# Nanobody design against a Cytophagales META domain

The surface that the nanobody came to cover on this META domain-containing protein from Cytophagales was a stretch of β-strands and their flanking loops, with a mixture of hydrophobic and polar side chains. Nothing was measured at the bench: all structures and outcomes were computational predictions.

Target sequence: MLQPIGCKANSTFEGTWKLNAYQNLSDGTLQPDPDPDGHGVVLSFAEDGKSVSFKGHTVANAVSGSFIKDGSCNLANSVFGGTKVGEPTQWSNKVWSAMNSVVSYGQNEESLFIYFNDRTEVMIFSKVK

Starting nanobody: EVQLVESGGGLVQAGGSLRLSCAASGFTSTIQVMTWYRQAPGKEREWVAAIFIDGNTFYADSVKGRFTISRDNSKNTVYLQMNSLKPEDTAVYYCNVLSVSARSGVREYWGQGTQVTVSS

Computed backbone of the complex, before any changes:
């Protein structure tokens, strides 16, 4: 079921989400997962009030972090870290800078969009079940 | 079978309007974003507008204020309302879909295109 533009009262990060692609919103360039059947980037989120915590993995690393929901689907105070094995691709490596520059999000039941780098780019996730 | 069918192209005078449609069928996976691109003769294909499944929309600077992308939630159909058309908008317009499934991962699909010609 599709949702209207903007933040809905029932919006939530809860669950496990796999990163499918980045998209540059100034020129439309899409960067999909080069190995979509592989290990990928997978994050499990838990919410407690405005606090969002998460844990999971990139292609090569175990990761965790947090941020604060700051009204109207804005995000603040991002923290992202993990183990320090080199990522095998530029695609997998980009998530480290992306998660440290998140600014807002949008979603429906099956997809999560996390906007970053002054909302000029977006991470596109699908729900894992 | 996955299919993307564009329609609504044609010949129109400058200042006029057209409404493009892209009907998506055969998807067993989640359609996460639907996008219009265009390609003029002798030029590279360029991004025009995108609509994300969460309802957010984005536009290239050259079309902001003139074009509106929208989606019919019940039909897996995306529309591009093109107003105040200019000769520079003349191009083949392509529909693009990004979908995701656990089986096939991330997939990108393209329609065959529909011609828009804006006469001066």

Residues are numbered sequentially along each chain, not by an antibody convention. Each mutant was built on the running best and compared with it. At first that was the starting nanobody, which could not be placed on the target with confidence.

1. Q32W/L98F put aromatic rings into CDR1 and CDR3, where neither Gln32 nor Leu98 had an assignable partner. Predicted affinity decreased. The binding mode stayed uncertain, so no contacts explained the loss.

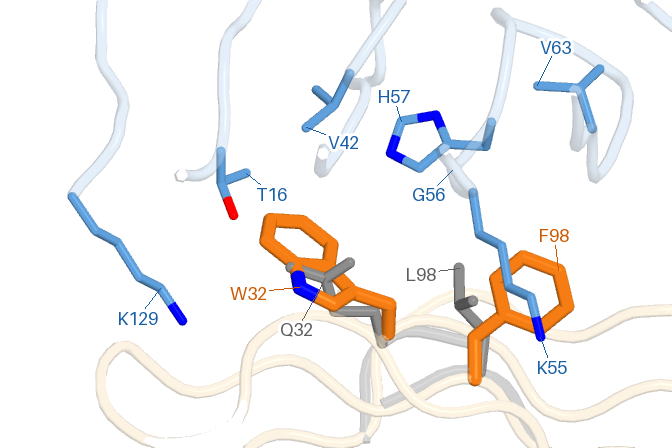
Q32W/L98F is overlaid near target Val42, Lys55 and His57, with old side chains in gray, new ones in orange and target residues in blue. Only one of the repeated predictions is pictured each time, with dashes for its possible hydrogen bonds; the text counts only contacts that most of the models share.

2. F52N/V100Y/E108G removed a ring from CDR2, added one to CDR3 and took away a CDR3 charge. The old residues had no reliable contacts. This mutant came out behind in the prediction and also lacked a settled position. Losing the hydrophobic surface of Phe52 may have mattered, but the changes could not be separated.

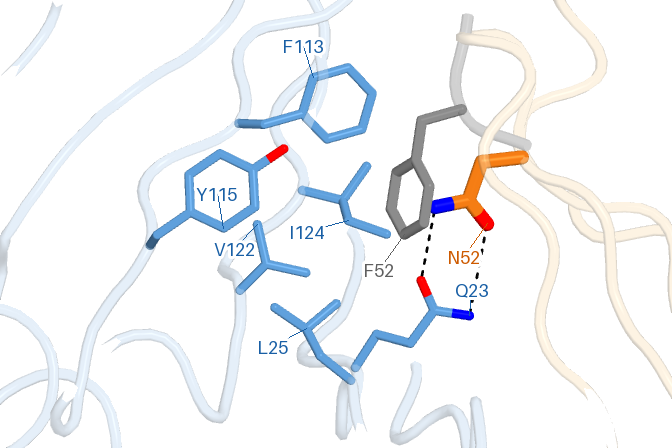
F52N is shown with target Leu25, Phe113, Tyr115 and Val122.

3. F52L/D54R/F58P replaced two phenylalanines and reversed a charge in CDR2, all at positions with undefined partners. The prediction put it behind the start, again without a dependable arrangement. Proline might have disturbed the nanobody's backbone, since it cannot donate a backbone hydrogen bond.

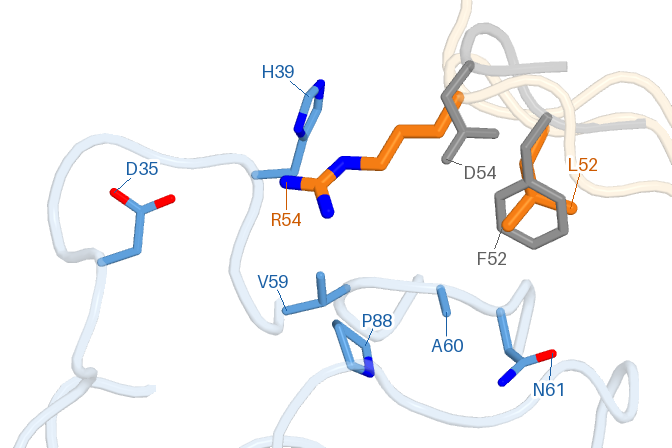
D54R and F52L are overlaid near target Asp35, His39 and Asn61.

4. V33F/V100T enlarged a valine in CDR1 and gave a hydroxyl to one in CDR3; what either had touched was unknown. The result was a decrease in predicted affinity, with a complex too uncertain to suggest why.

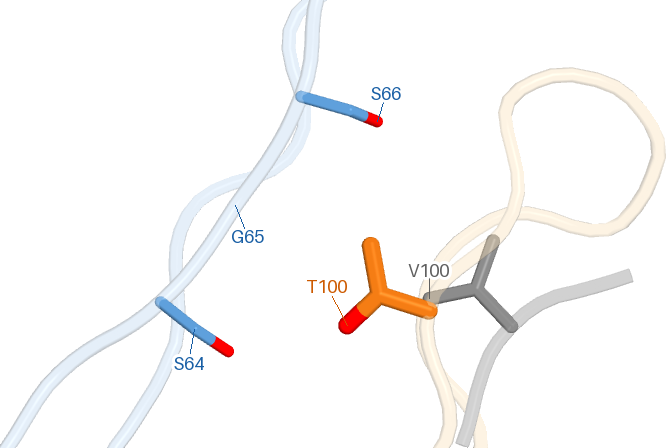
V100T is overlaid beside target Ser64, Gly65 and Ser66.

5. T30I/N56S/L98I made a CDR1 residue more hydrophobic, shortened one in CDR2 and moved the branch point of one in CDR3. None had established contacts. The mutant came out behind in the prediction, with no clear placement to interpret, and the start remained the running best.

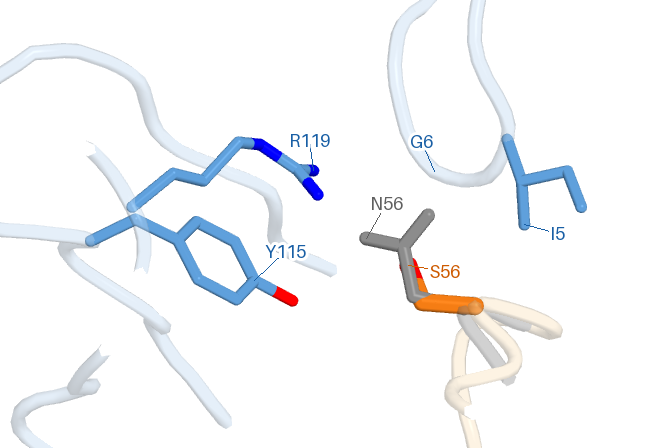
N56S is shown with target Gly6, Tyr115 and Arg119.

6. Q32D/V33I/A102S introduced a short acid and a slightly larger aliphatic residue in CDR1, plus a hydroxyl in CDR3. The original residues had no identifiable partners. Predicted affinity increased greatly, and the nanobody took up a defined position. Asp32 hydrogen-bonded to target Ser111, Ile33 rested against target Phe113 and Ile124, and Ser102 made a backbone hydrogen bond to target Ser126. Better hydrophobic filling, with polar contacts nearby, plausibly fixed the orientation, though no single change could be credited. All three were carried forward.

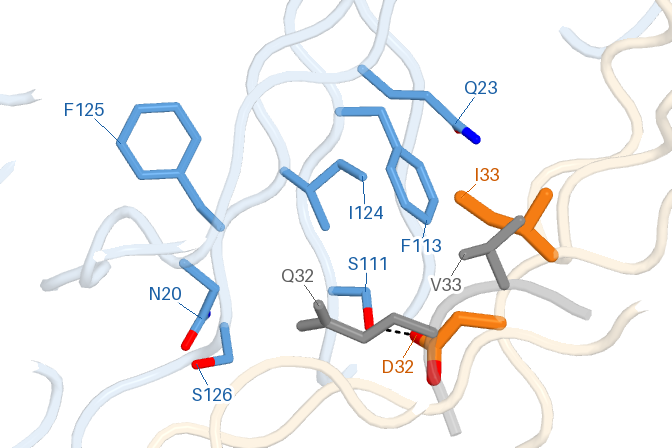
Q32D and V33I are shown with target Ser111, Phe113 and Ile124.

7. D32R/F58L/L98S altered all three CDRs. Asp32 had bonded to target Ser111, Phe58 had lain against target Leu25, Tyr115 and Arg119, and Leu98 had met target Leu30. Predicted affinity decreased sharply, and the defined placement was lost. Arginine probably could not replace a short hydrogen-bond acceptor, while the other changes reduced the surface available for packing.

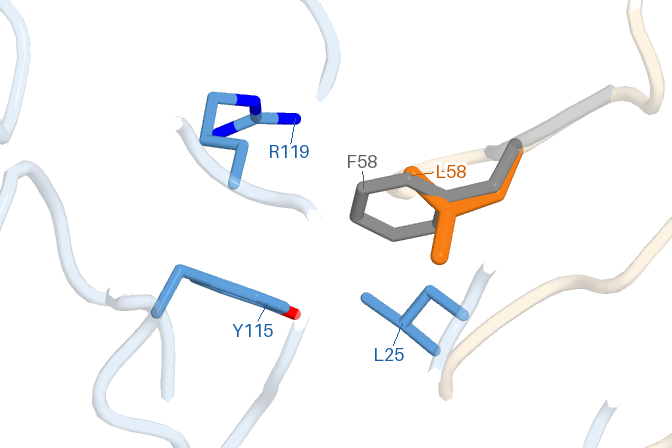
F58L is overlaid near target Leu25, Tyr115 and Arg119.

8. D54E/V100D lengthened one acid and introduced another. Asp54 had fitted against target Gly106, Gln107 and Phe113 and hydrogen-bonded to Tyr115; Val100 had touched target Asn20 and Ile124. The mutant came out far behind in the prediction and could not be positioned reliably. The extra methylene may have misplaced the carboxylate, or a charge beside target Ile124 may have been costly to bury.

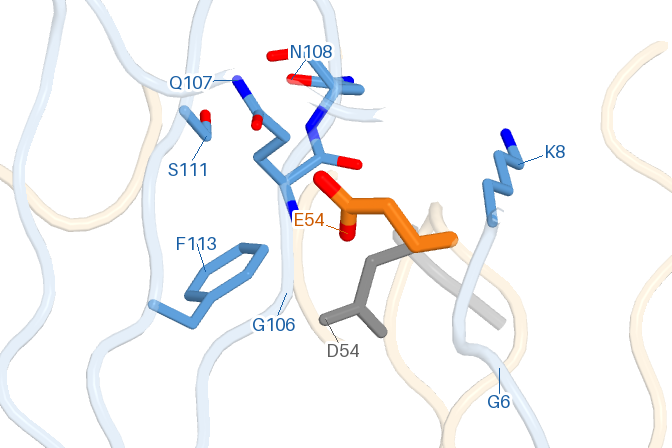
D54E is overlaid near target Gly106, Gln107 and Phe113.

9. D54L/V106W exchanged the same aspartate for a nonpolar residue and enlarged Val106, which had contacted target Asn20 and Leu30. A large decrease in predicted affinity followed, leaving no trustworthy interface. Leucine could not keep the hydrogen bond to target Tyr115, and tryptophan may have crowded the CDR3 contact.

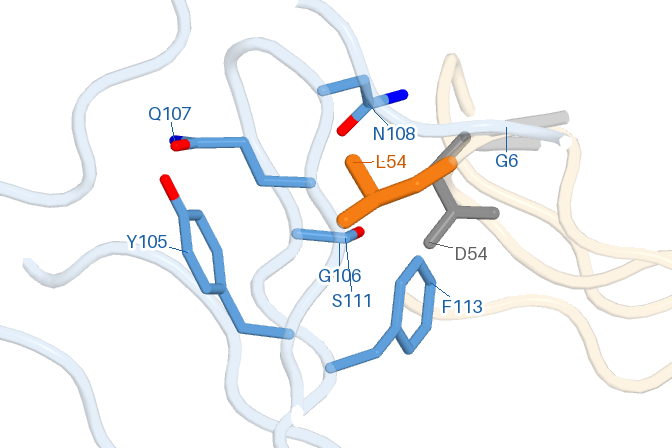
D54L is overlaid near target Gly106, Asn108 and Phe113.

10. S102T/G105L added bulk to CDR3, where Ser102 had made its backbone hydrogen bond to target Ser126 and Gly105 had only grazed target Asn20. In the prediction it fell well behind the running best, and its orientation became uncertain. The loop may have needed glycine's flexibility or lacked room for branched side chains.

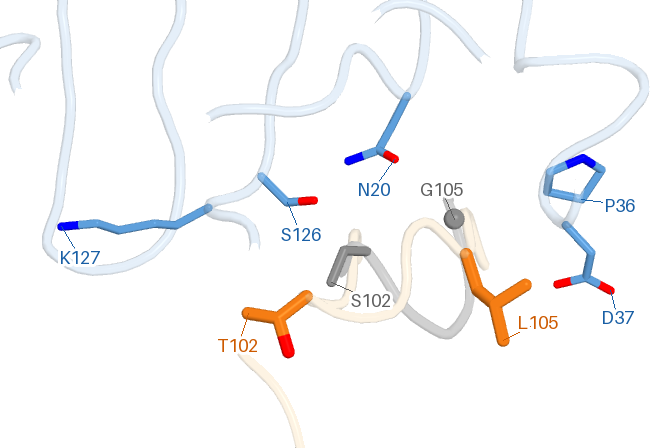
S102T/G105L is shown with target Asn20, Ser126 and Lys127.

11. F52W/F58Y enlarged both CDR2 phenylalanines while keeping them aromatic. Both had contacted target Leu25 and Tyr115, with Phe52 also reaching target Phe113 and Val122, and Phe58 target Arg119. Predicted affinity decreased steeply, and no convincing complex remained. At least one of these sites probably fitted too closely to accept a larger, more polar side chain.

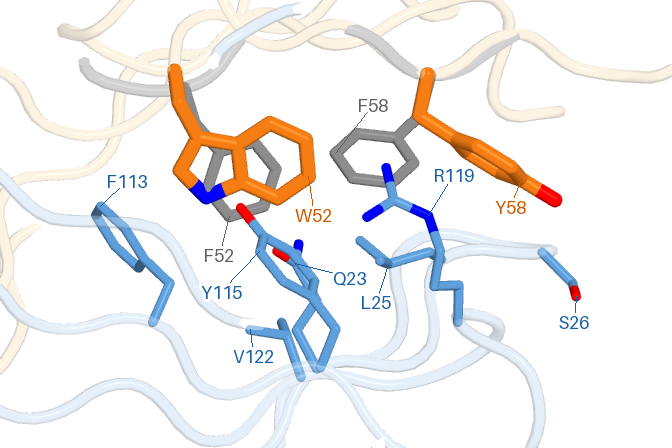
F52W/F58Y is overlaid near target Leu25, Phe113, Tyr115 and Arg119.

12. N56S/S99T shortened Asn56, which had sat against target Gly6 and Tyr115, and added a methyl to Ser99, which had no consistent partner. The pair came out far behind in the prediction, with the binding mode unresolved. Serine may have been too short to preserve the CDR2 contacts, although Thr99 could also have reshaped CDR3.

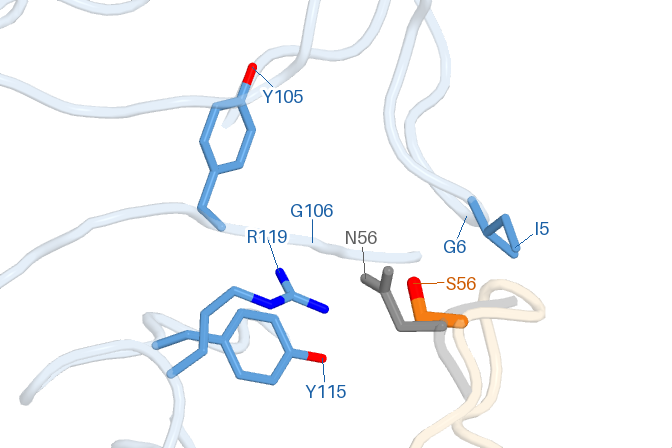
N56S is overlaid near target Gly6, Tyr115 and Arg119.

13. I33Y/N56I put a ring where Ile33 had met target Phe113 and Ile124, and removed the amide beside target Gly6 and Tyr115. There was a large decrease in predicted affinity, and contacts could no longer be assigned. Tyrosine may have overfilled its site, or isoleucine may have suited the neighboring tyrosine hydroxyl of the target poorly.

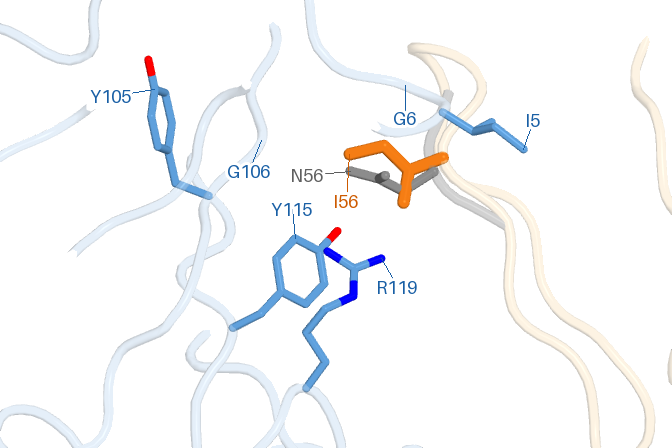
N56I is overlaid near target Ile5, Gly6 and Tyr115.

14. L98F/S101F placed two rings in CDR3. Leu98 had leaned on target Leu30, while Ser101 had just brushed target Asn20 and Ser126. The prediction left this mutant far behind, without a secure placement. Crowding was a plausible cause, though either ring could have been responsible.

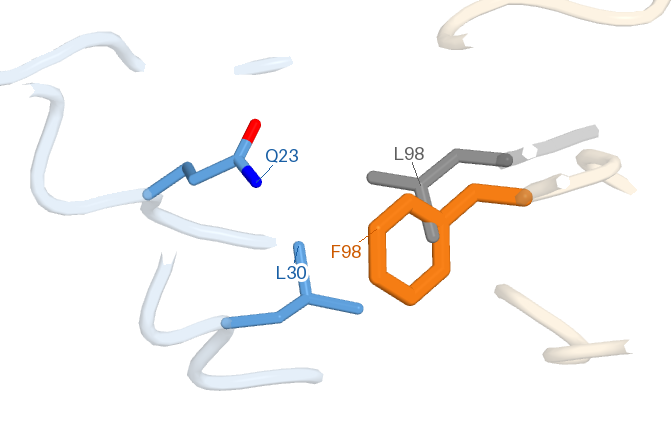
L98F is shown with target Gln23 and Leu30.

15. I33V/N56S restored the original valine at the contact with target Phe113 and Ile124, and shortened the asparagine beside target Gly6 and Tyr115. Predicted affinity decreased greatly, and the interface became undefined. The result was consistent with a role for isoleucine's extra carbon, but N56S had also appeared in earlier losing mutants and was never tested alone.

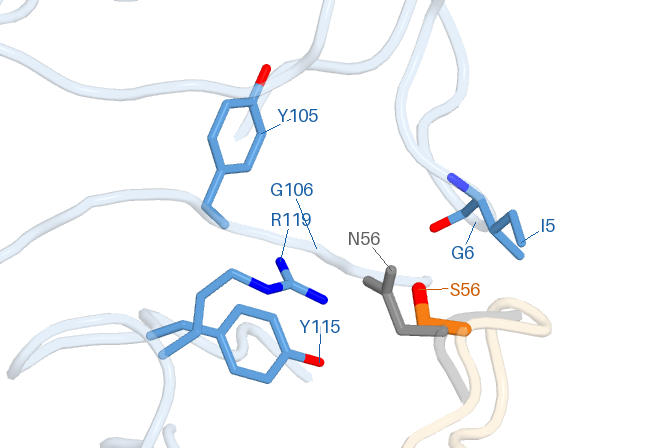
N56S is overlaid near target Gly6, Tyr105 and Tyr115.

16. T57I/V106L made Thr57, which had no persistent target contact, more hydrophobic, and lengthened Val106 beside target Asn20 and Leu30. The mutant came out far ahead in the prediction, and both changes were kept. Leu106 retained that packing and added a backbone hydrogen bond to target Asn20, while Ile57 still had no regular partner. Val100 moved from target Asn20 and Ile124 to Ser111 and Ser126, Ser102 gained a backbone hydrogen bond to target Glu110, and Asp54 lost touch with target Gln107. Leucine's longer reach may have reseated CDR3, although an indirect contribution from Ile57 could not be excluded.

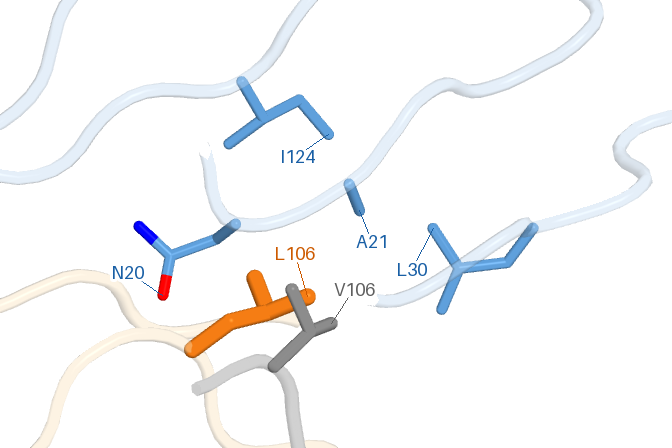
V106L is shown with target Asn20, Ala21, Leu30 and Ile124.

The best design overall was mutant 16, which carried Q32D/V33I/T57I/A102S/V106L. It had a confidently modelled interface and came out far ahead of the start in the prediction.

Final nanobody: EVQLVESGGGLVQAGGSLRLSCAASGFTSTIDIMTWYRQAPGKEREWVAAIFIDGNIFYADSVKGRFTISRDNSKNTVYLQMNSLKPEDTAVYYCNVLSVSSRSGLREYWGQGTQVTVSS

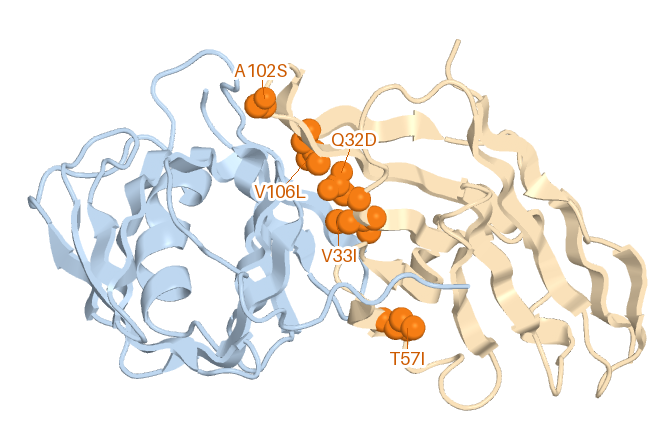
The final complex shows the target in pale blue and the nanobody in pale orange, with side chains that differ from the start as orange spheres.

The predictions favored a binder that covered the target's hydrophobic patch of Leu25, Phe113, Tyr115 and Val122 with closely fitting side chains: phenylalanines at binder positions 52 and 58, and isoleucines at 33 and 53. The framework extended this surface, with Trp47 lying along target residues 25 to 28 and Tyr37 hydrogen-bonding to the backbone of target Gly28.

Around that patch, they favored short polar residues: Asp32 bonding to target Ser111, Asp54 to target Tyr115, Asn56 to target Tyr115 and Arg119, and Ser102 to target Glu110. In CDR3, medium-sized aliphatic residues fared best, with Leu98 and Leu106 against target Leu30 and Val100 against target Ser111 and Ser126.

The predictions disfavored mutants that added aromatic bulk to CDR1 or CDR3, replaced the CDR2 phenylalanines, or altered the length or chemistry of Asp32, Asp54 or Asn56. Because changes always came in groups, these preferences were inferences from combinations. Both predicted gains came from modest adjustments of size and polarity, yet equally modest changes elsewhere accompanied large losses, suggesting a surface that called for a precise fit.